A minibinder against sulfopyruvate decarboxylase

The surface that this binder covered on sulfopyruvate decarboxylase was mostly helical, with many glycines, alanines and aliphatic side chains, and with charged residues around its edges. The binder, a 74-residue miniprotein, laid a helix and the face of a four-stranded sheet against it.

Target sequence: MNWAETITQSLKDNDVSLVAYVPDISIHQVTKILQDDPYFHVVSATREEEAIGIAAGAYAVGRNAAVFMQSSGFGNCINALASLCIPCRIPIPMFINMRGEVGEFNIAQVAMGRATRPILDVLGLPYYTLDTVDRLDQQVSGALQLCYASRQPLALCLTPMLHGGKIA

Starting binder sequence: EKRRVVFEDDDSIVLILYVDEDGEPYLKIKRLDKNSPDPEVIRIPLDNSDAFNYLFYGLSILGVDPEEIRELLD

A model of the two together, with the target as the first chain:
């Protein structure tokens, strides 16, 4: 299995049946698999904080949900995480496509790319870097299990090393 | 505490409106997992407008009627 198939299979194996996402060409392989598989309820959001709200709503009505976004969109999520998910102990696994790393050509992506992990630290949220297909299934499943057992949001940071990136 | 069931799905999940000791309303969600000995409890204070608005939007997108929840606040 490639990286996208491994991630989506890990979602199935952990009973994560809803995905809220903001479109991102770098993860098109993931969104295509999700849209073609009737196991998943896939919801496209306009803004990342809306995707957080959709995933929180799903959890509230008994469905485990994941969110996909770019690191530039994580900045939109801070208030939703701080005001809703953290204090109410709502587990949201967030797959964050990391921009502004080695090979990045779009300077507009650099600031949030650099800031995402420090902000997760300030919020007290765990994050894990996914940069190789080696043991990717174990990493994703382990992070999902930790997310739901601890009842707090966490981030799975997808890197260009994993998916090949996007070149402007 | 005063309670009212807002949403229930085959004994798995219950949304219940509560009023705490100080008279403050909150929404309690009980998630029952057949593989877990204890229900998961989520408490959402209804006086936090940002938290409430994010959750209402999400519930609305998923087809849960947020008006029924708001009417219980009266």
């Amino acid at each position: 299995m490639n990286w996208a198939e491994t991630i989506t299979q890990s979602l199935k194996d952990n009973d994560v049946s809803l995905v809220a996402y903001v479109p991102d060409i770098s993860i098109h392989q993931v969104t295509k698999i999700l849209q073609d598989d009737p196991y998943f309820h896939v919801v496209s959001a306009t803004r990342e904080e809306e995707a957080i709200g959709i995933a929180a709503g799903a959890y509230a009505v008994g469905r485990n949900a994941a969110v996909f976004m770019q690191s530039s969109g994580f900045g939109n999520c801070i208030n939703a995480l701080a005001s809703l998910c953290i204090p109410c102990r709502i587990p949201i696994p967030m797959f964050i496509n990391m921009r502004g790393e080695v090979g990045e050509f779009n300077i507009a992506q650099v600031a949030m790319g650099r800031a995402t992990r420090p902000i997760l630290d300030v919020l007290g949220l765990p994050y894990y870097t996914l940069d190789t297909v080696d043991r990717l299934d174990q990493q994703v499943s382990g992070a999902l299990q930790l997310c739901y057992a601890s009842r707090q949001p966490l981030a799975l940071c997808l890197t260009p090393m994993l998916h090949g990136g996007k070149i402007a | 505490e005063k309670r009212r069931v807002v949403f229930e799905d085959d004994d798995s999940i219950v949304l219940i409106l509560y009023v705490d000791e100080d008279g403050e309303p909150y929404l309690k969600i009980k998630r029952l997992d057949k593989n877990s000995p204890d229900p998961e409890v989520i408490r959402i204070p209804l006086d936090n407008s940002d938290a409430f608005n994010y959750l209402f939007y999400g519930l609305s997108i998923l087809g849960v009627d947020p008006e029924e929840i708001r009417e219980l606040l009266d």

One target helix ran through the site from E49 to V61, and another contributed N79, A80, S83, L84 and C88, with R63 and R151 on neighbouring loops. All structures and all shifts in binding described here came from computation, and none was checked by experiment. Each variant was built on, and compared with, the best design up to that point, called the working design. Substitutions always refer to the binder.

The first variant was R31W/G58F. R31, on the third strand, hydrogen-bonded to target Y59, including its backbone, and lay against target G62, while G58, in the binder's helix, only grazed target G53, I54 and G57. The pair was predicted to be deleterious, and no reliable bound structure emerged. A phenylalanine may not fit where a glycine faced the target helix so closely, but the tryptophan could also have been responsible.

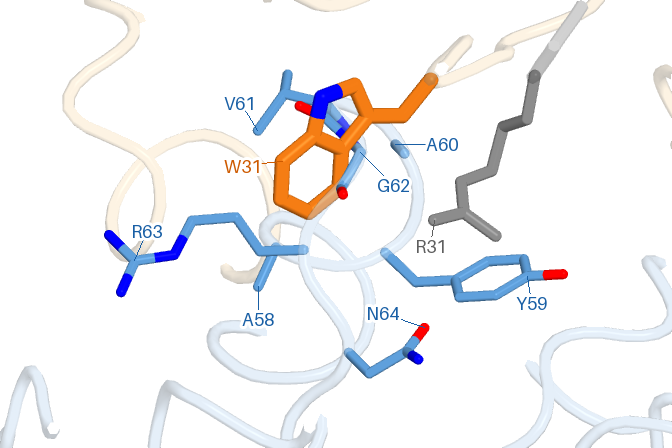
R31W near target Y59 and G62, with the variant laid onto the earlier design's pose, the old side chain in gray, the new one in orange and target residues in blue. Only one of the repeated predictions is pictured each time, with dashes for its possible hydrogen bonds; the discussion ignores those that don't recur across predictions.

I29V shortened a third-strand side chain that rested on target A60. The prediction was neutral. Valine still reached A60, so the extra carbon of isoleucine appeared dispensable, and the working design kept I29.

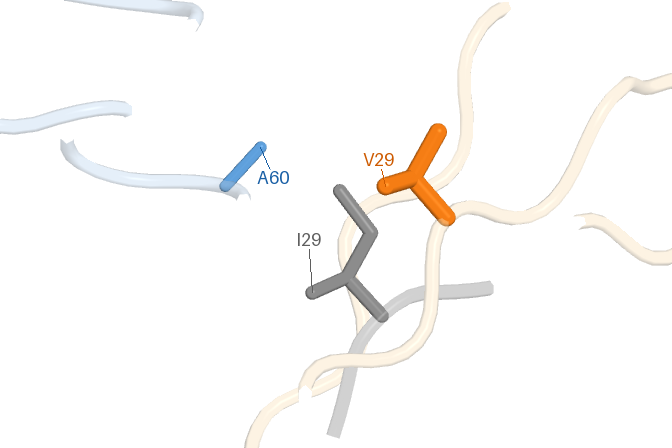
I29V beside target A60.

R31N/I61L changed the arginine bonded to target Y59 along with a helix residue that lay against target I54. This variant came out behind in the prediction and could not be placed on the target with confidence. Asparagine has much less reach than arginine, and leucine branches differently from isoleucine, but their effects could not be separated.

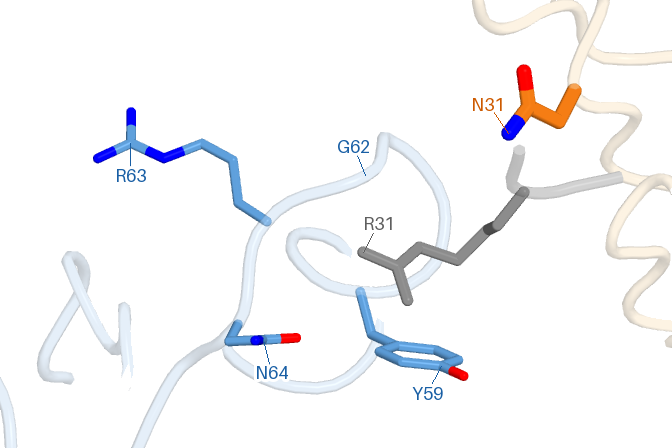
R31N with target Y59, G62 and R63.

R31K altered that same partner of target Y59 and G62 on its own. The substitution was predicted to be neutral and was not kept. Lysine preserved the hydrogen bond to the Y59 backbone and lay along target Y59, A60 and G62, suggesting that a long, flexible donor could serve here without a guanidinium group.

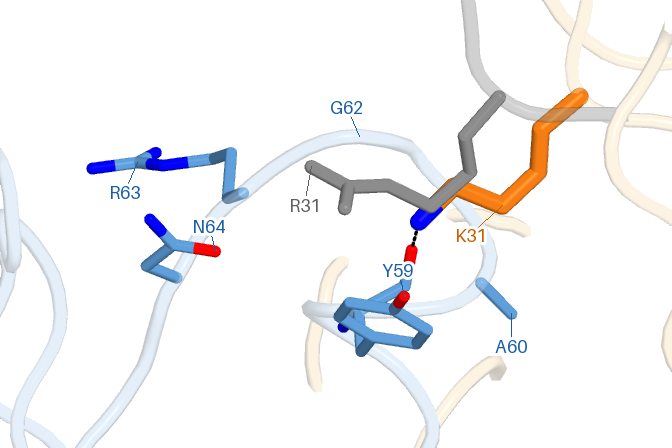
R31K with target Y59, A60 and G62.

E40Q/V41L changed neighbours on the fourth strand. E40 hydrogen-bonded to target Y59 and leaned on target R151, which V41 only brushed. The modelled interface was essentially unchanged. Both new side chains made only glancing contact, while binder N48 gained a hydrogen bond to the backbone of target S83. The glutamate's interactions seemed expendable, though that gain may have offset their loss.

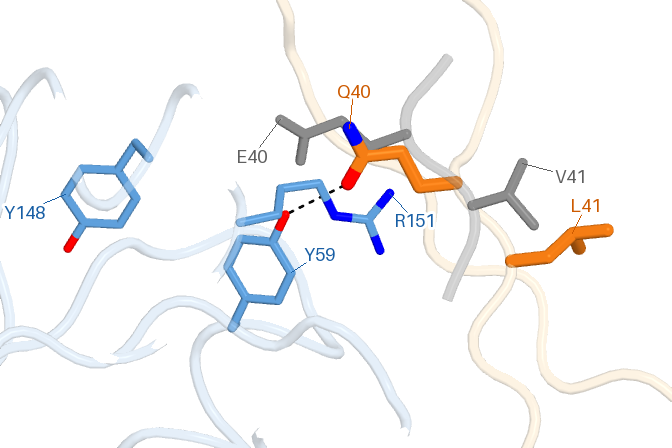
E40Q/V41L near target Y59 and R151.

L62E put a charge in place of a helix leucine that covered target I54, G57 and A58. In the prediction it came out level with the working design. Glutamate lay against target A58 and V61 and formed a salt bridge with target R63, while binder E40 and D50 lost hydrogen bonds. The position probably lay close enough to the rim to trade nonpolar contact for an ion pair, with no net gain.

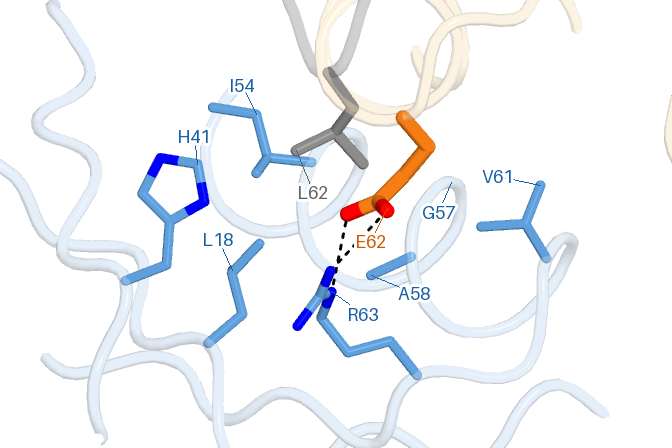
L62E among target I54, A58, V61 and R63.

L15V trimmed a second-strand residue that scarcely reached target A60. It was predicted to be neutral. Valine was just as peripheral, so there was apparently little to lose or gain, and the starting sequence remained the working design.

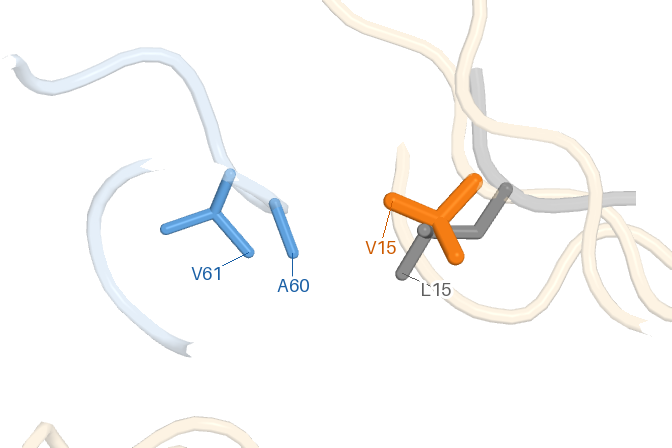
L15V near target A60 and V61.

L55R replaced a helix leucine that sat against target L84. The modelled interface deteriorated, leaving no dependable pose. The likely cause was a charged group forced into a nonpolar part of the site, where it would have to shed water without finding a partner.

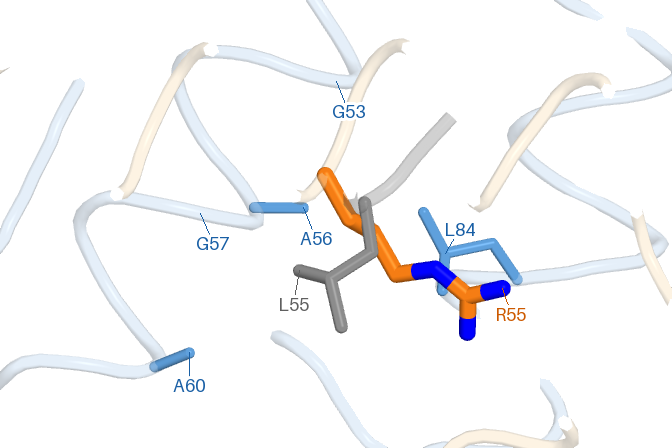
L55R with target A56, G57, A60 and L84.

I44V/Y54W combined a smaller side chain on the fourth strand, where I44 touched target C88, with a larger one on the helix, where Y54 contacted target E49, N79 and A80 and hydrogen-bonded to N79. The combination was predicted to be deleterious, and the binder's placement became uncertain. Lost packing at C88 and crowding by the indole were both plausible, but neither substitution was tried alone.

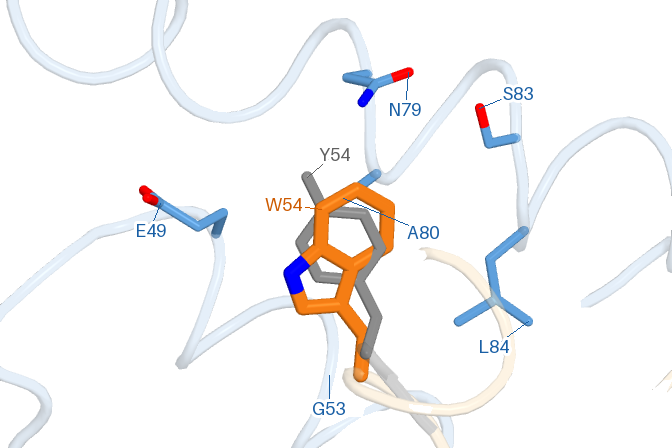
Y54W with target E49, N79, A80 and L84.

P45W exchanged a fourth-strand proline, in marginal contact with target C88, for the largest aromatic residue. The prediction showed no appreciable change. Tryptophan found no lasting contact with the target, so its bulk presumably went unused, and it was not retained.

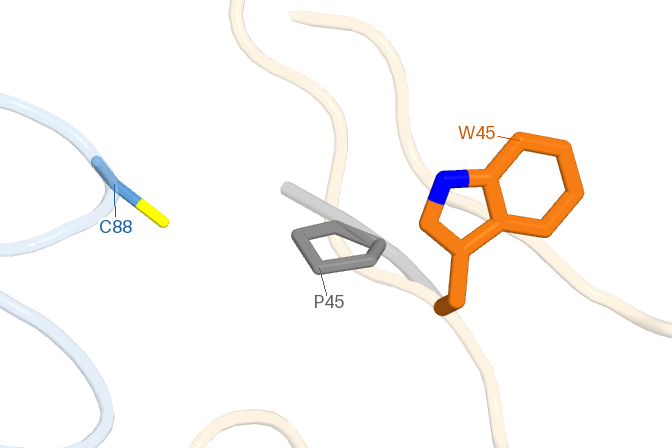
P45W near target C88.

K30E/L62M reversed the charge of a third-strand residue that had no consistent target contact and replaced the leucine over target I54, G57 and A58. The pair was predicted to be beneficial and became the working design. E30 stayed clear of the target, whereas methionine gave up target I54, kept G57 and A58, and reached L18 and V61. A flexible nonpolar chain may have suited this edge better, although an indirect contribution from E30 could not be excluded.

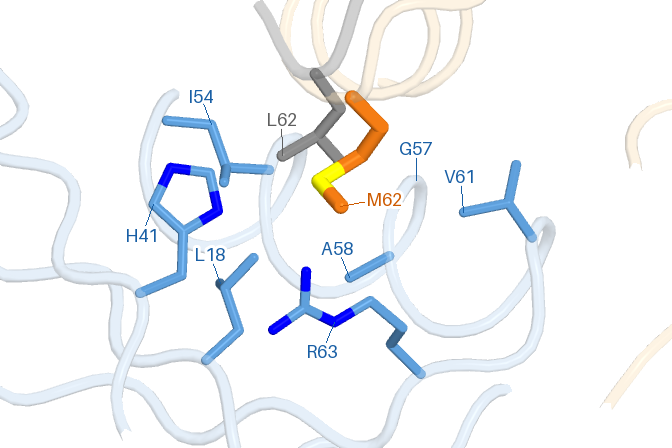
L62M among target L18, G57, A58 and V61.

On this new background, E40W replaced the glutamate that bonded to target Y59 and touched R151. It came out neither ahead nor behind in the prediction and was set aside. Tryptophan spread over target Y59, A60 and R151, but binder R31 lost its hydrogen bonds and packing with Y59. The two long side chains may have competed for the same surface.

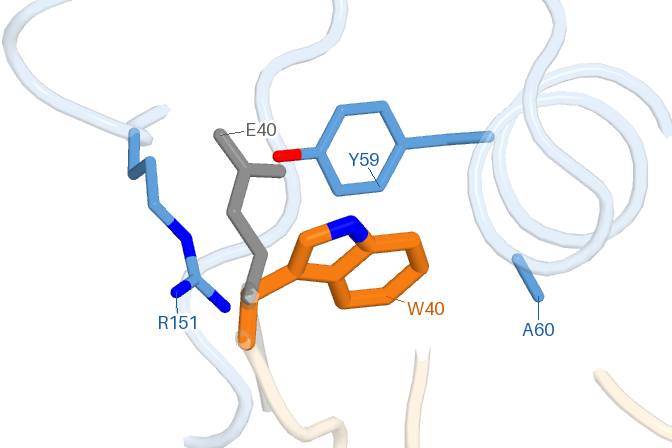
E40W with target Y59, A60 and R151.

E40R/N48F changed the same glutamate beside target Y59 and R151, together with a loop asparagine that just reached target S83. The variant fell behind in the prediction, with no trustworthy model of the complex. An arginine near target R151 and binder R31 would be expected to meet repulsion, but the phenylalanine might have contributed too.

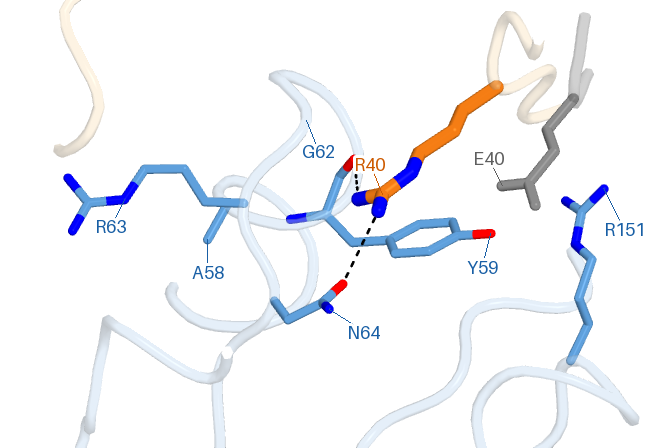
E40R with target Y59, R63 and R151.

F7V removed a first-strand aromatic ring that lay on target V61. The predicted effect was neutral. Valine maintained the contact, implying that a modest nonpolar group sufficed, and F7 stayed in the working design.

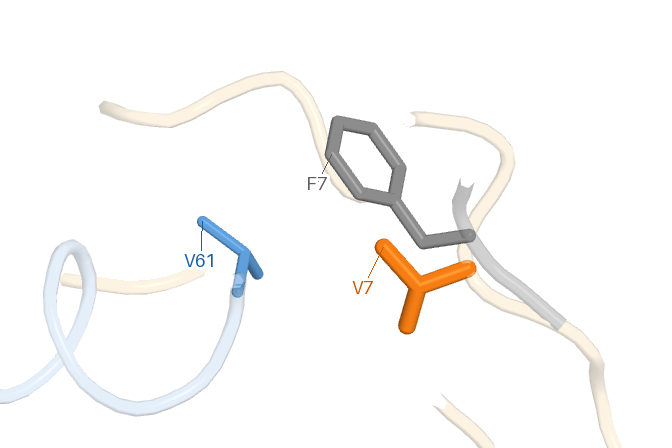
F7V beside target V61.

L55F enlarged the helix leucine, which by then touched target A56 as well as L84. The modelled interface improved, and the substitution was carried forward. The ring kept those contacts and extended over target G57 and A60. Such small residues leave a shallow hollow on a helix, which a flat hydrophobic ring probably filled better than leucine. The gain came even though binder D50 and Y54 lost their hydrogen bonds to target N79 and D50 now sat near the like charge of target E49.

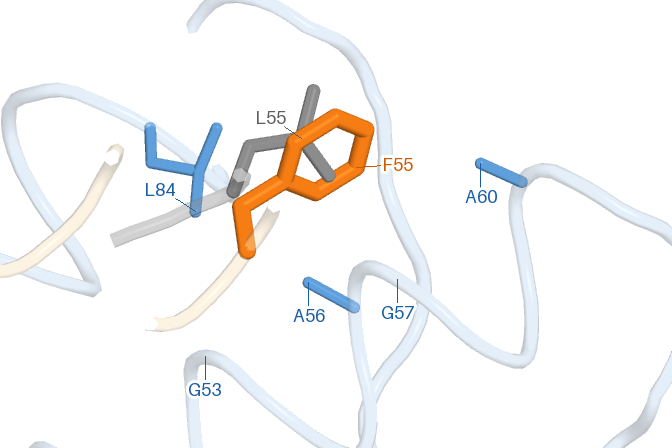
L55F with target A56, G57, A60 and L84.

F7I/F55L replaced the phenylalanine on target V61 and the one spanning target A56, G57, A60 and L84. This was predicted to be deleterious, so both rings stayed. Isoleucine still touched V61, but leucine withdrew from G57 and A60, and the return of the hydrogen bond from binder D50 to target N79 did not compensate. Since F7V had been neutral and L55F beneficial, the reversal at position 55 was the likelier cause.

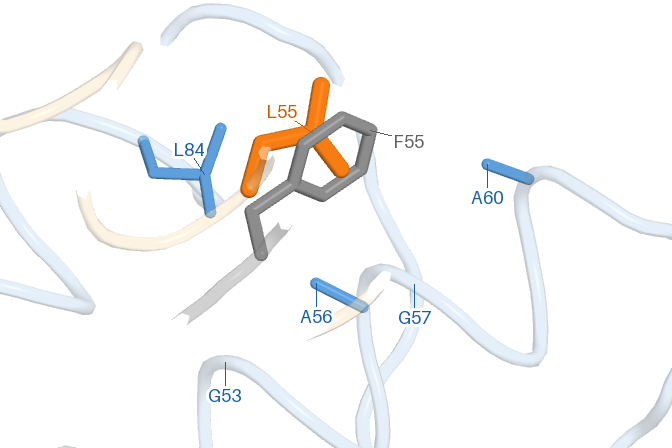
F55L with target A56, G57, A60 and L84.

E40T shortened the glutamate, which in the working design hydrogen-bonded to target Y59 and made a salt bridge with target R151. The variant came out ahead in the prediction and was kept. Threonine only skimmed those residues, and binder R31 lost its packing and a hydrogen bond with Y59, so the contacts did not explain the gain. Threonine's preference for strands may have helped the sheet, but that remained conjecture.

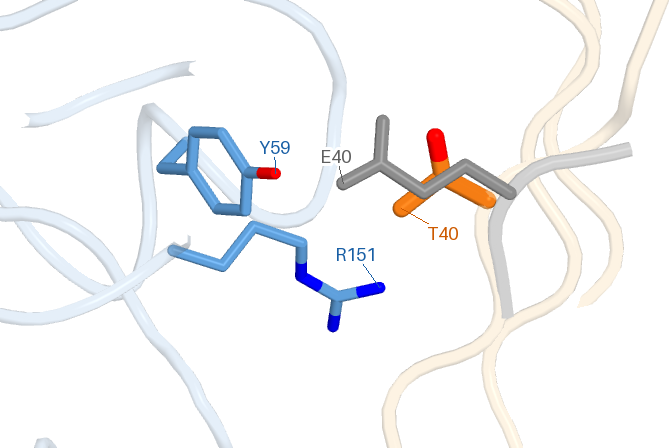
E40T near target Y59 and R151.

The best design overall therefore carried K30E/E40T/L55F/L62M. It was predicted to bind far better than the starting design, and its interface was modelled with confidence.

Final binder sequence: EKRRVVFEDDDSIVLILYVDEDGEPYLKIERLDKNSPDPTVIRIPLDNSDAFNYFFYGLSIMGVDPEEIRELLD

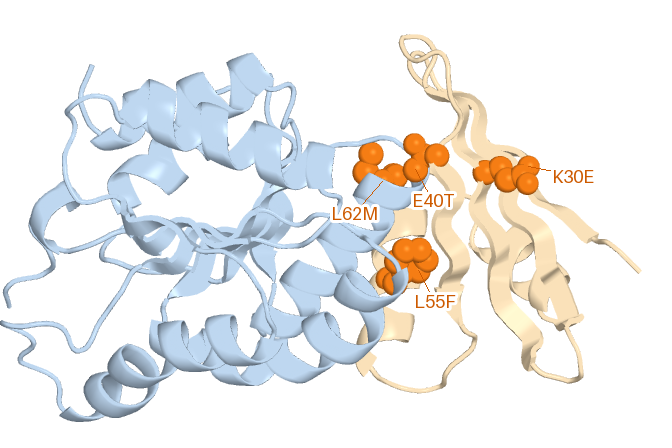
The whole final complex, with the target in pale blue, the binder in pale orange and the side chains that differ from the start as orange spheres.

For this target, the predictions favored close nonpolar coverage of the helix from G53 to V61 and of nearby L84. The clearest preference was at binder position 55, where phenylalanine did better than leucine and arginine was deleterious. Binder position 62 was more permissive, accepting leucine or glutamate, with methionine favored in combination with K30E. Around these, binder Y54, Y57, L59 and I61 lay along the target helix and F52 met target L84. On the binder's sheet, I29 and I42 covered target A60, F7 and V14 covered target V61, and I44 met target C88. Valine was enough at positions 7 and 29.

At the polar rim, the predictions favored threonine at binder position 40 and accepted a long donor, arginine or lysine, at position 31, facing the backbone of target Y59. Salt bridges to target R63 or R151 and hydrogen bonds to target N79 were not required. Besides a charge at binder position 55, the changes to treat warily were bulky residues at 48, 54 or 58, arginine at 40, tryptophan or asparagine at 31, valine at 44 and leucine at 61, although each of these was predicted to be deleterious only as part of a pair.